The starting design was an 83-residue helical minibinder against a phasin protein from Desulfoluna. Nothing was measured in the lab: both the structures and the verdict on each mutation came from computation.

Target sequence: MTDKHVHIAGANKEIAANLQGEKKNFTPLTQGAGHAVQSIAQSIAIAVQDSVDTMRSMATVQSATIGVATQKYIETRDHDYVPITEHCKSNLTNTVDYWERVGMTGASILKSYKEIFQK

Starting design: DPEIEFGASLVKENASIIRILKRAKEEPKKEDDEDSPEHLEGINKLLSILLESLEQNKEMFSDPEIKEKFQKLIQKVQEILAQ

The two are predicted to dock like this:
Amino acid sequence: MTDKHVHIAGANKEIAANLQGEKKNFTPLTQGAGHAVQSIAQSIAIAVQDSVDTMRSMATVQSATIGVATQKYIETRDHDYVPITEHCKSNLTNTVDYWERVGMTGASILKSYKEIFQK
Amino acid sequence: DPEIEFGASLVKENASIIRILKRAKEEPKKEDDEDSPEHLEGINKLLSILLESLEQNKEMFSDPEIKEKFQKLIQKVQEILAQ
């Protein structure tokens, strides 16, 4: 397991816990701010889950593509089936990078909000 | 746990591909096969691509058992490549 994946998951948990604590005891004006912060946290959580689903989908496609390319290559000895797999590597790498950016951006947003409310 | 279930499924799929490639690499002992060196080159390229894919897959998981399973597949592919 990479430290980046563990770090991002932990940050998202912390975001949810902090937002629940900050909602308490708001006046009407700060109640609107509390609702906004809660909405942002929910949006971040959804984005993180969407990025995980995308990453898993690309990993499944990559595995299936390598399997088909392997079977076709063995059946035909046609070397043209080997390069088919190169696009899957790039796509999965891009998806993992996206997942990391979503988590890091979410953590940055929470940090900015904590600084605003703490003054 | 969806991560563990997905990881186990992906490990199983990759293990199946490894077995196919290992078997294909071991068959070059057929003496009538003029294309055996070029065929072996293609098998080794597919093994290398699979190795890179396995390294990426391992990075996707936080669960130590799933990561260990991917690491074992990586080692197996490396051993086959070294043959």
């Amino acid at each position: 397991m990479t430290d980046k994946h563990v770090h991002i998951a932990g940050a998202n948990k912390e975001i949810a816990a902090n937002l629940q604590g900050e909602k308490k005891n708001f006046t009407p004006l700060t109640q609107g701010a509390g609702h906004a912060v809660q909405s942002i946290a929910q949006s971040i959580a959804i984005a993180v889950q969407d990025s995980v689903d995308t990453m898993r989908s690309m990993a499944t496609v990559q595995s299936a593509t390598i399997g088909v390319a392997t079977q076709k290559y063995i059946e035909t000895r046609d070397h043209d089936y080997v390069p088919i797999t190169e696009h899957c590597k790039s796509n999965l790498t891009n998806t993992v990078d996206y997942w990391e950016r979503v988590g890091m951006t979410g953590a940055s947003i929470l940090k900015s909000y904590k600084e605003i409310f703490q003054k | 746990d969806p991560e563990i279930e997905f990881g186990a499924s992906l490990v199983k799929e990759n293990a199946s591909i490894i077995r196919i490639l290992k078997r294909a690499k071991e068959e070059p002992k057929k003496e009538d096969d003029e294309d055996s060196p070029e065929h072996l080159e293609g098998i080794n390229k597919l093994l290398s691509i699979l190795l890179e894919s396995l390294e990426q897959n391992k990075e996707m998981f936080s669960d130590p058992e799933i990561k260990e399973k991917f690491q074992k597949l990586i080692q197996k592919v490396q051993e086959i490549l070294a043959q």

The binder lay along a mostly helical stretch of the target. Its first helix placed F6, L10, I17, L21 and A24 along the target from R56 to I74, with E13 hydrogen bonded to target S63. In the following loop, binder D33 formed a salt bridge with target R77. The second helix began with backbone hydrogen bonds to target Y73 and H79, then set L46, I49 and L50 against a patch including target I66, T70 and V82. Further along, binder S53 and Q56 hydrogen bonded to target Q62, and binder E52 paired with target K89.

Each candidate was made from the best design so far, called the parent, and compared with it. Mutations always refer to the binder.

E13M/L21F, both in the first helix, was predicted to bind worse than the starting design. Methionine still lay against target S63 but lacked the glutamate's hydrogen bond. The larger phenylalanine stayed on target T70, while binder I17 shifted from target I66 to S63. Either the lost bond or the added bulk could have been responsible.

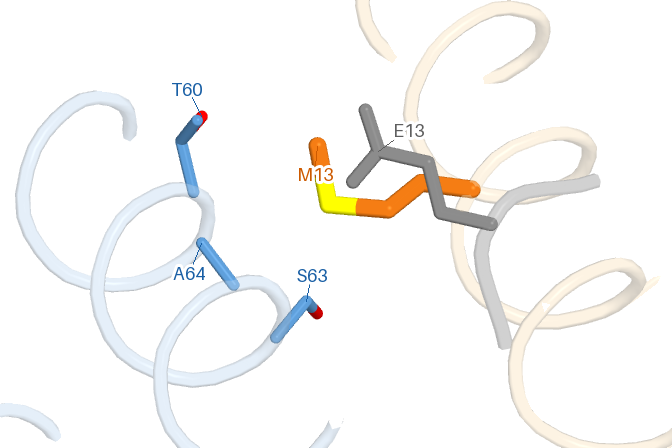
E13M near target T60, S63 and A64, with the old side chain in gray, the new one in orange and target residues in blue. Only one of the repeated predictions is pictured each time, with dashes for its possible hydrogen bonds; a bond that most other predictions lack is treated as absent in the text.

Predicted binding was far worse for L21I/E52R, and the binder could not be placed reliably. In the parent, L21 rested on target T70 and E52 paired with target K89. Arginine would turn that attraction into repulsion, a plausible cause, although the branched isoleucine may also have fitted poorly.

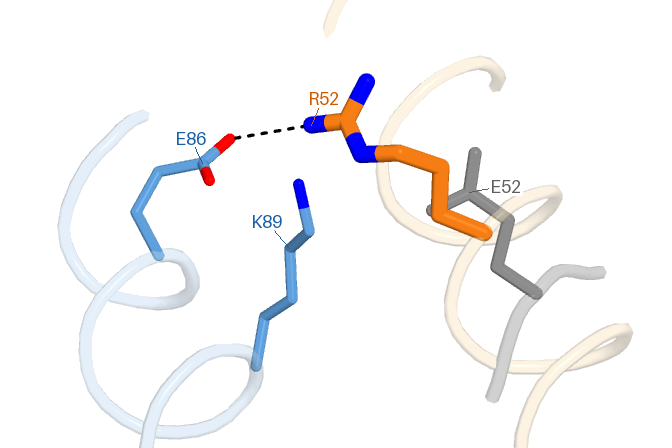
E52R with target E86 and K89.

L50S/S53E, in the second helix, was predicted to bind worse. Serine gave up the leucine's contact with target I66, and glutamate lost the hydrogen bond to target Q62, only grazing S63 and I66. Two polar replacements beside an exposed isoleucine probably suited this patch poorly.

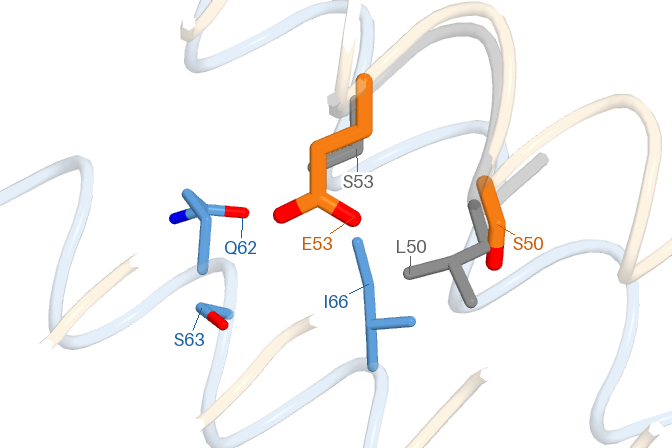
S53E and L50S with target Q62, S63 and I66.

For E3Y/L10G the prediction was much worse, with no dependable binding arrangement. Binder E3 had sat at the fringe near target R56, and L10 had covered target A59. Glycine removes that cover and tends to destabilize helices, but its effect could not be separated from the loss of the acid.

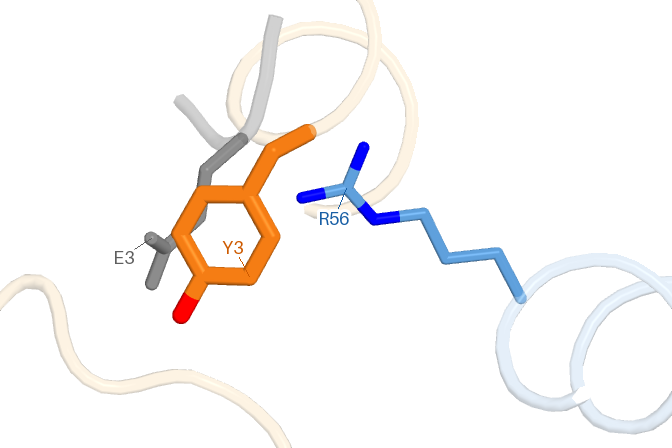
E3Y laid onto the parent's pose, with target R56.

I49V/S53T left predicted binding about the same. The shorter valine kept target I66 but lost T85. Threonine preserved the hydrogen bond to target Q62 and also reached I66, which binder L50 no longer touched. These modest changes in the second helix seemed to be tolerated or to cancel out.

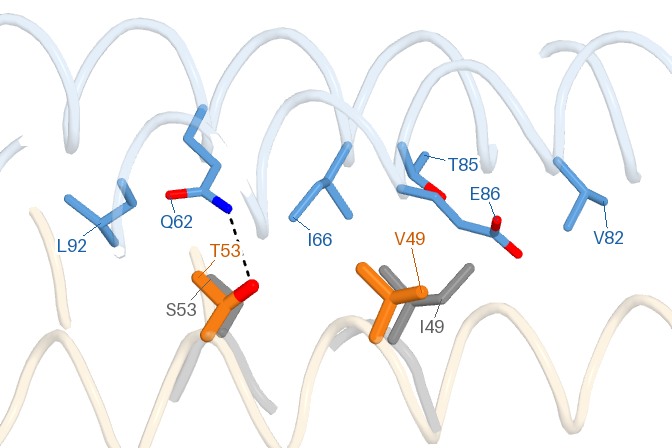
I49V and S53T with target Q62, I66, V82, T85, E86 and L92.

I43V/L46Q was predicted to bind far worse, and its placement was uncertain. Binder I43 had only brushed target Y73, whereas L46 had nestled among target T70, Y73 and V82. Burying a polar amide in that largely nonpolar pocket was the likelier problem, though it was not tested alone.

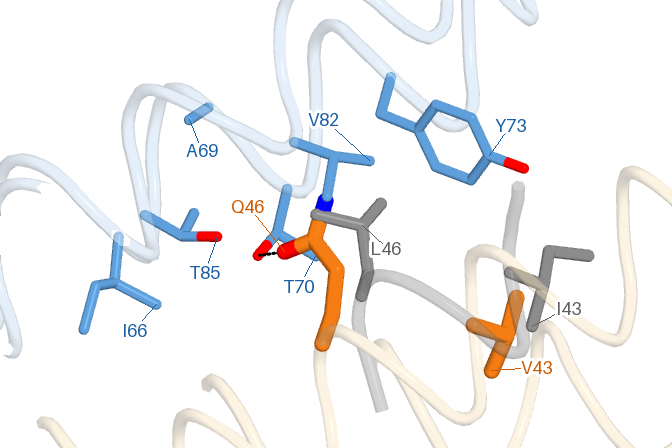
L46Q and I43V with target I66, A69, T70, Y73, V82 and T85.

With F6W/A24R, at opposite ends of the first helix, modelled binding became much worse. Tryptophan kept the contact with target R56 and added A59. Arginine still met target I74 but brought a positive charge close to target R77, and binder I49 lost target I66. Charge repulsion offered one explanation, and the larger ring's bulk another.

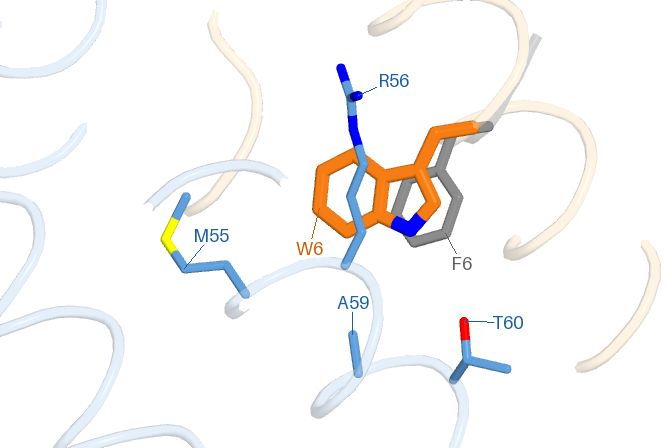
F6W with target M55, R56, A59 and T60.

A24K/L50A was also expected to bind far worse, and no trustworthy pose emerged. It put another long, positive side chain where alanine had met target I74, near R77, and shortened the leucine that had touched target I66. Together with A24R, this suggested that a basic residue was unwelcome at position 24.

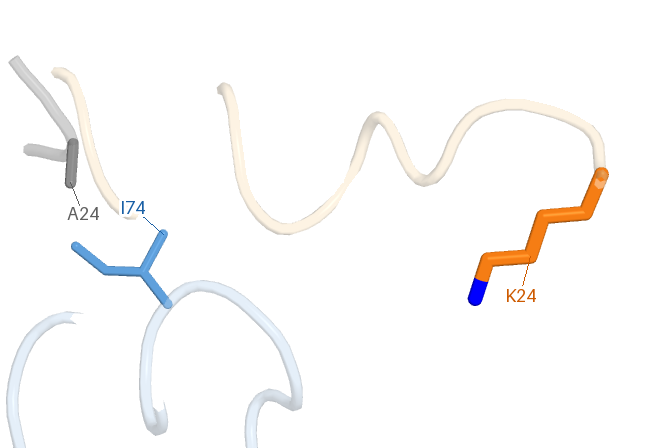
A24K laid onto the parent's pose, with target I74.

The prediction for E3Y/D35E was far worse than for the parent. Tyrosine grazed target M55 instead of R56, the longer acid at position 35 lost its slight contact with target R77, and binder H39 stopped leaning on target Y73. These small changes did not readily explain so large a drop.

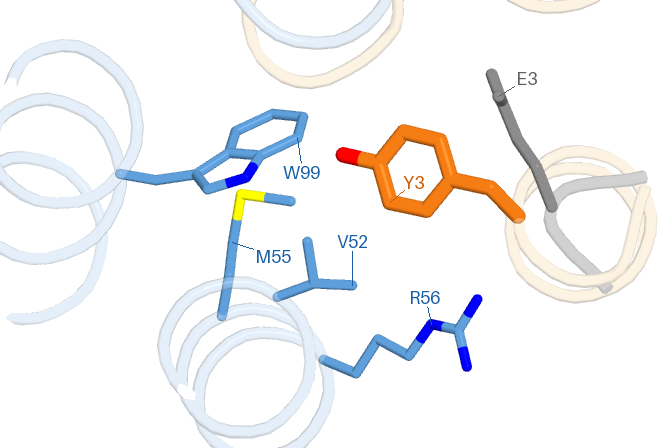
E3Y with target V52, M55, R56 and W99.

V11I/Q56D was predicted to bind about as well as the parent. Position 11 had no lasting target contact with either side chain. At position 56, aspartate kept the contact with target L92 and the hydrogen bond to T93 but lost the bond to Q62, which therefore appeared dispensable.

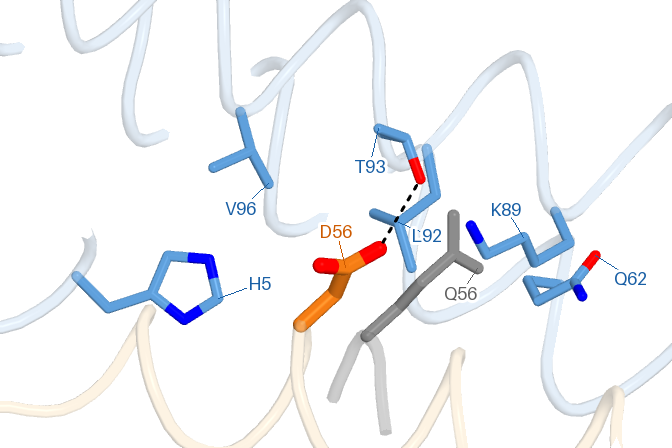
Q56D with target H5, Q62, K89, L92, T93 and V96.

I17T/F61L came out far worse in predicted binding, with no reliable placement. Binder I17 had lain across target I66 and G67, where the glycine leaves room for a bulky hydrophobic partner. A smaller, more polar threonine would probably fill that space poorly. Binder F61, in a loop, had made no consistent target contact.

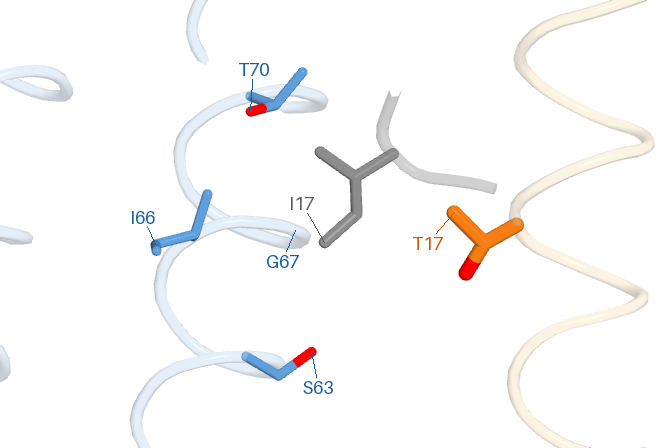
I17T laid onto the parent's pose, with target S63, I66, G67 and T70.

P2R/I43K was likewise predicted to bind much worse and could not be positioned with confidence. The original residues had only skimmed target R56 and Y73, respectively. Adding positive charge near target R56 may have hurt, as may replacing a hydrophobic helix residue with lysine, but the contacts did not settle it.

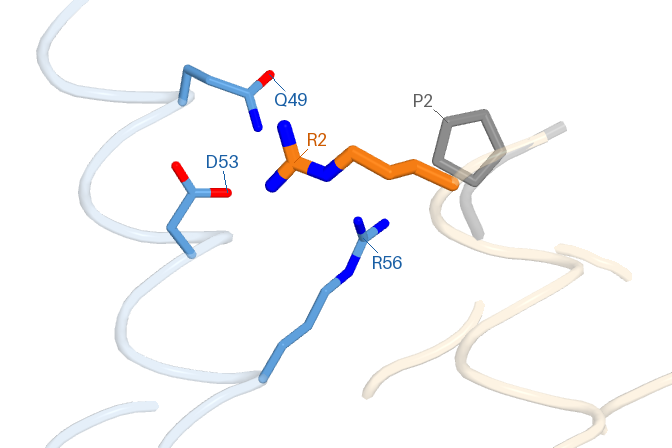
P2R laid onto the parent's pose, with target Q49, D53 and R56.

For P2D/I49R, computed binding was far worse, and the binder moved to a different pose. Aspartate made no stable target contact. Where isoleucine had sat against target I66 and T85, arginine ended up grazing target Q49. Since valine had been tolerated at this position, a long, charged side chain was the likely misfit.

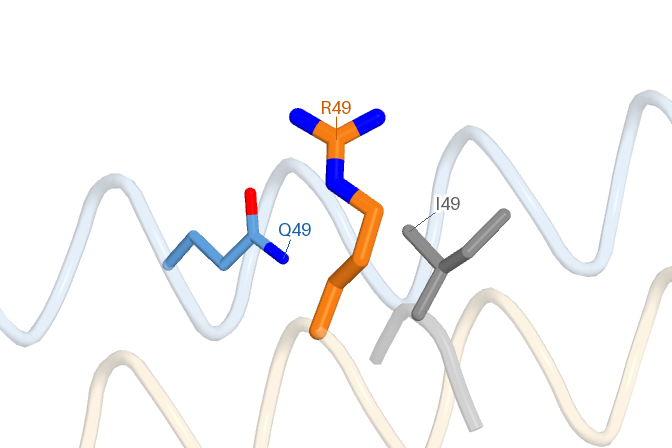
I49R with target Q49, showing the old binder laid onto the new pose.

I20L/F61A made no appreciable difference to predicted binding. Leucine remained at the interface edge, lightly touching target T70 and I74 but no longer Q71, and position 61 stayed clear of the target. Binder M60 traded target A59 for V96, and L50 lost target I66. Tolerance of alanine at position 61 pointed toward I17T as the cause of the earlier I17T/F61L drop.

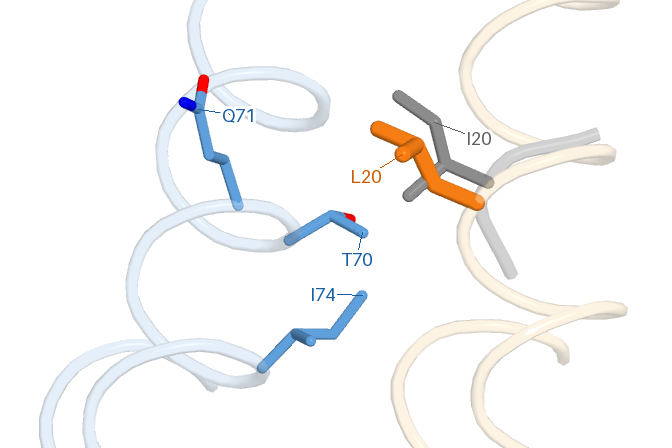
I20L with target T70, Q71 and I74.

N14S/K67V was predicted to bind far worse, leaving no credible pose. Binder N14 had only just reached target S63, and binder K67, in the third helix, had no regular target contact. The contacts did not account for this result; an effect on the binder's own fold was possible.

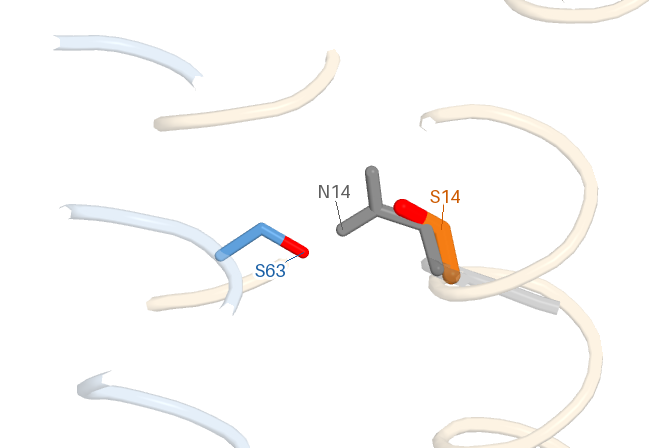
N14S laid onto the parent's pose, with target S63.

Much worse binding was also predicted for E3K/L50V, whose position on the target was unresolved. Lysine reversed the charge near target R56, which could have caused repulsion. Valine shortened the side chain facing target I66 and favors helices less than leucine does.

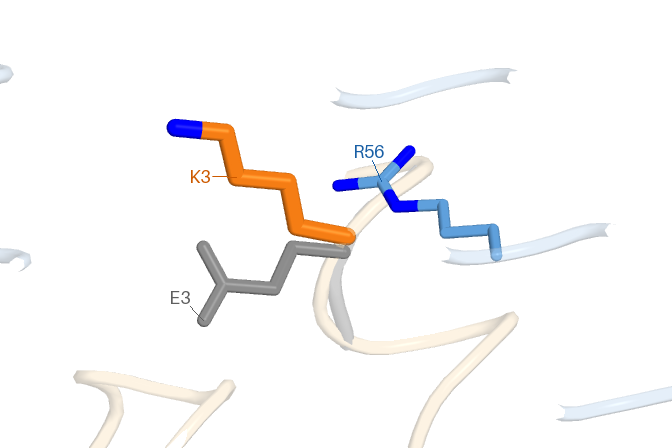
E3K laid onto the parent's pose, with target R56.

K45E/S53V, both in the second helix, was predicted to bind better and became the new parent. Glutamate kept the lysine's contact with target V82. Valine gave up the hydrogen bond to target Q62 and settled against I66 and K89. Binder I49 and L50 left target I66 and Q56 lost its bond to target Q62, but I17 gained target T70, L46 gained T85 and H39 added a hydrogen bond to Y73. A compact hydrophobic residue at position 53 plausibly suited the patch, in keeping with the threonine and glutamate results, though K45E may have contributed.

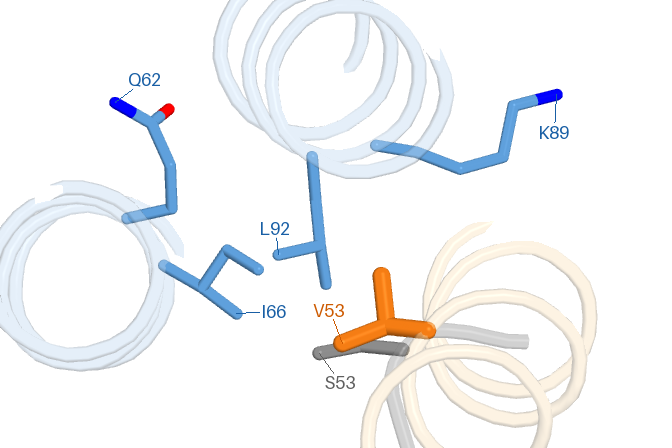
S53V with target Q62, I66, K89 and L92.

Made on this new parent, E3A/D35T was predicted to bind far worse. Alanine still brushed target R56, while threonine lost the slight contact with target R77. Binder H39 gained a hydrogen bond to that arginine, but D33 lost its salt bridge to it, and I49 came away from target K89. Removing acids near both target arginines may have weakened the electrostatic match.

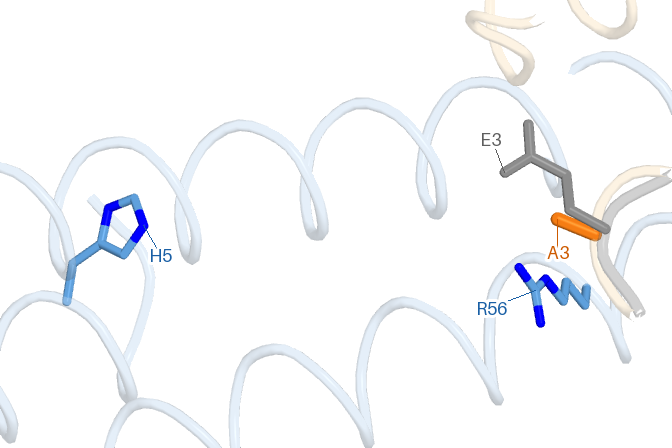
E3A with target H5 and R56.

I20L/E59R improved predicted binding over the K45E/S53V parent and was carried forward. Leucine stayed peripheral, near target Q71 and I74. In the second helix, E59 had only skimmed target V96 and W99, whereas arginine lay against V96 and formed salt bridges with target D97 and E100. Binder M60 also reached target V96. Because I20L had appeared in a neutral candidate, the new charge pairing was the likelier source of the gain.

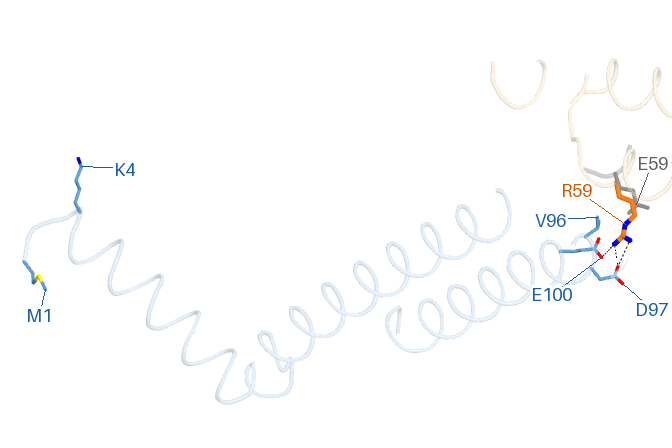
E59R with target M1, K4, V96, D97 and E100.

The best design overall carried I20L/K45E/S53V/E59R. It was predicted to bind far better than the starting design, with a confidently modelled interface.

Final design: DPEIEFGASLVKENASIIRLLKRAKEEPKKEDDEDSPEHLEGINELLSILLEVLEQNKRMFSDPEIKEKFQKLIQKVQEILAQ

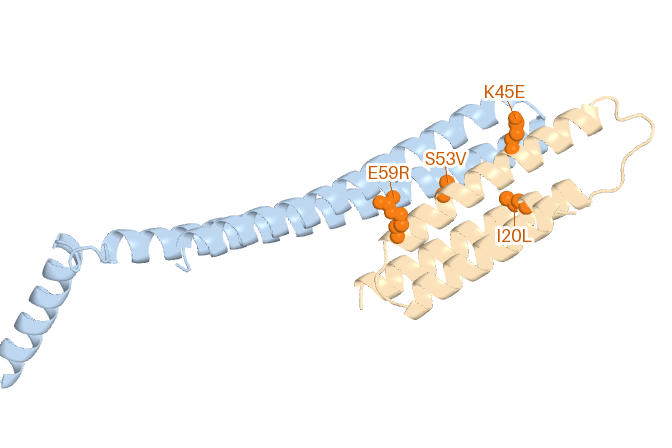
The whole final complex, with the target in pale blue, the binder in pale orange and side chains that differ from the start as orange spheres.

The predictions favored a hydrophobic center with matched charges around it, although mutations came in pairs and single-position preferences remained inferences. In the center, they favored nonpolar side chains at binder position 17 over target I66, G67 and T70, at 21 against T70, at 46 among Y73, V82 and T85, and at 49 beside T85. A compact valine at binder position 53, against target I66 and K89, accompanied a gain even as the hydrogen bonds to target Q62 disappeared. Binder F6 and M60 covered the end near target M55, R56 and A59.

Around that center, the predictions favored an arginine at binder position 59 facing target D97 and E100, and acids at 52 and 33 facing target K89 and R77. The best design also kept binder E13 bonded to target S63, and E38 and H39 anchored at target Y73. They disfavored basic residues near target R56, R77 or K89, polar replacements at binder positions 17 and 46, and a long, charged one at 49. Light contact did not make a position safe to change: every candidate that replaced binder E3, D35, I43 or L50 was predicted to bind worse.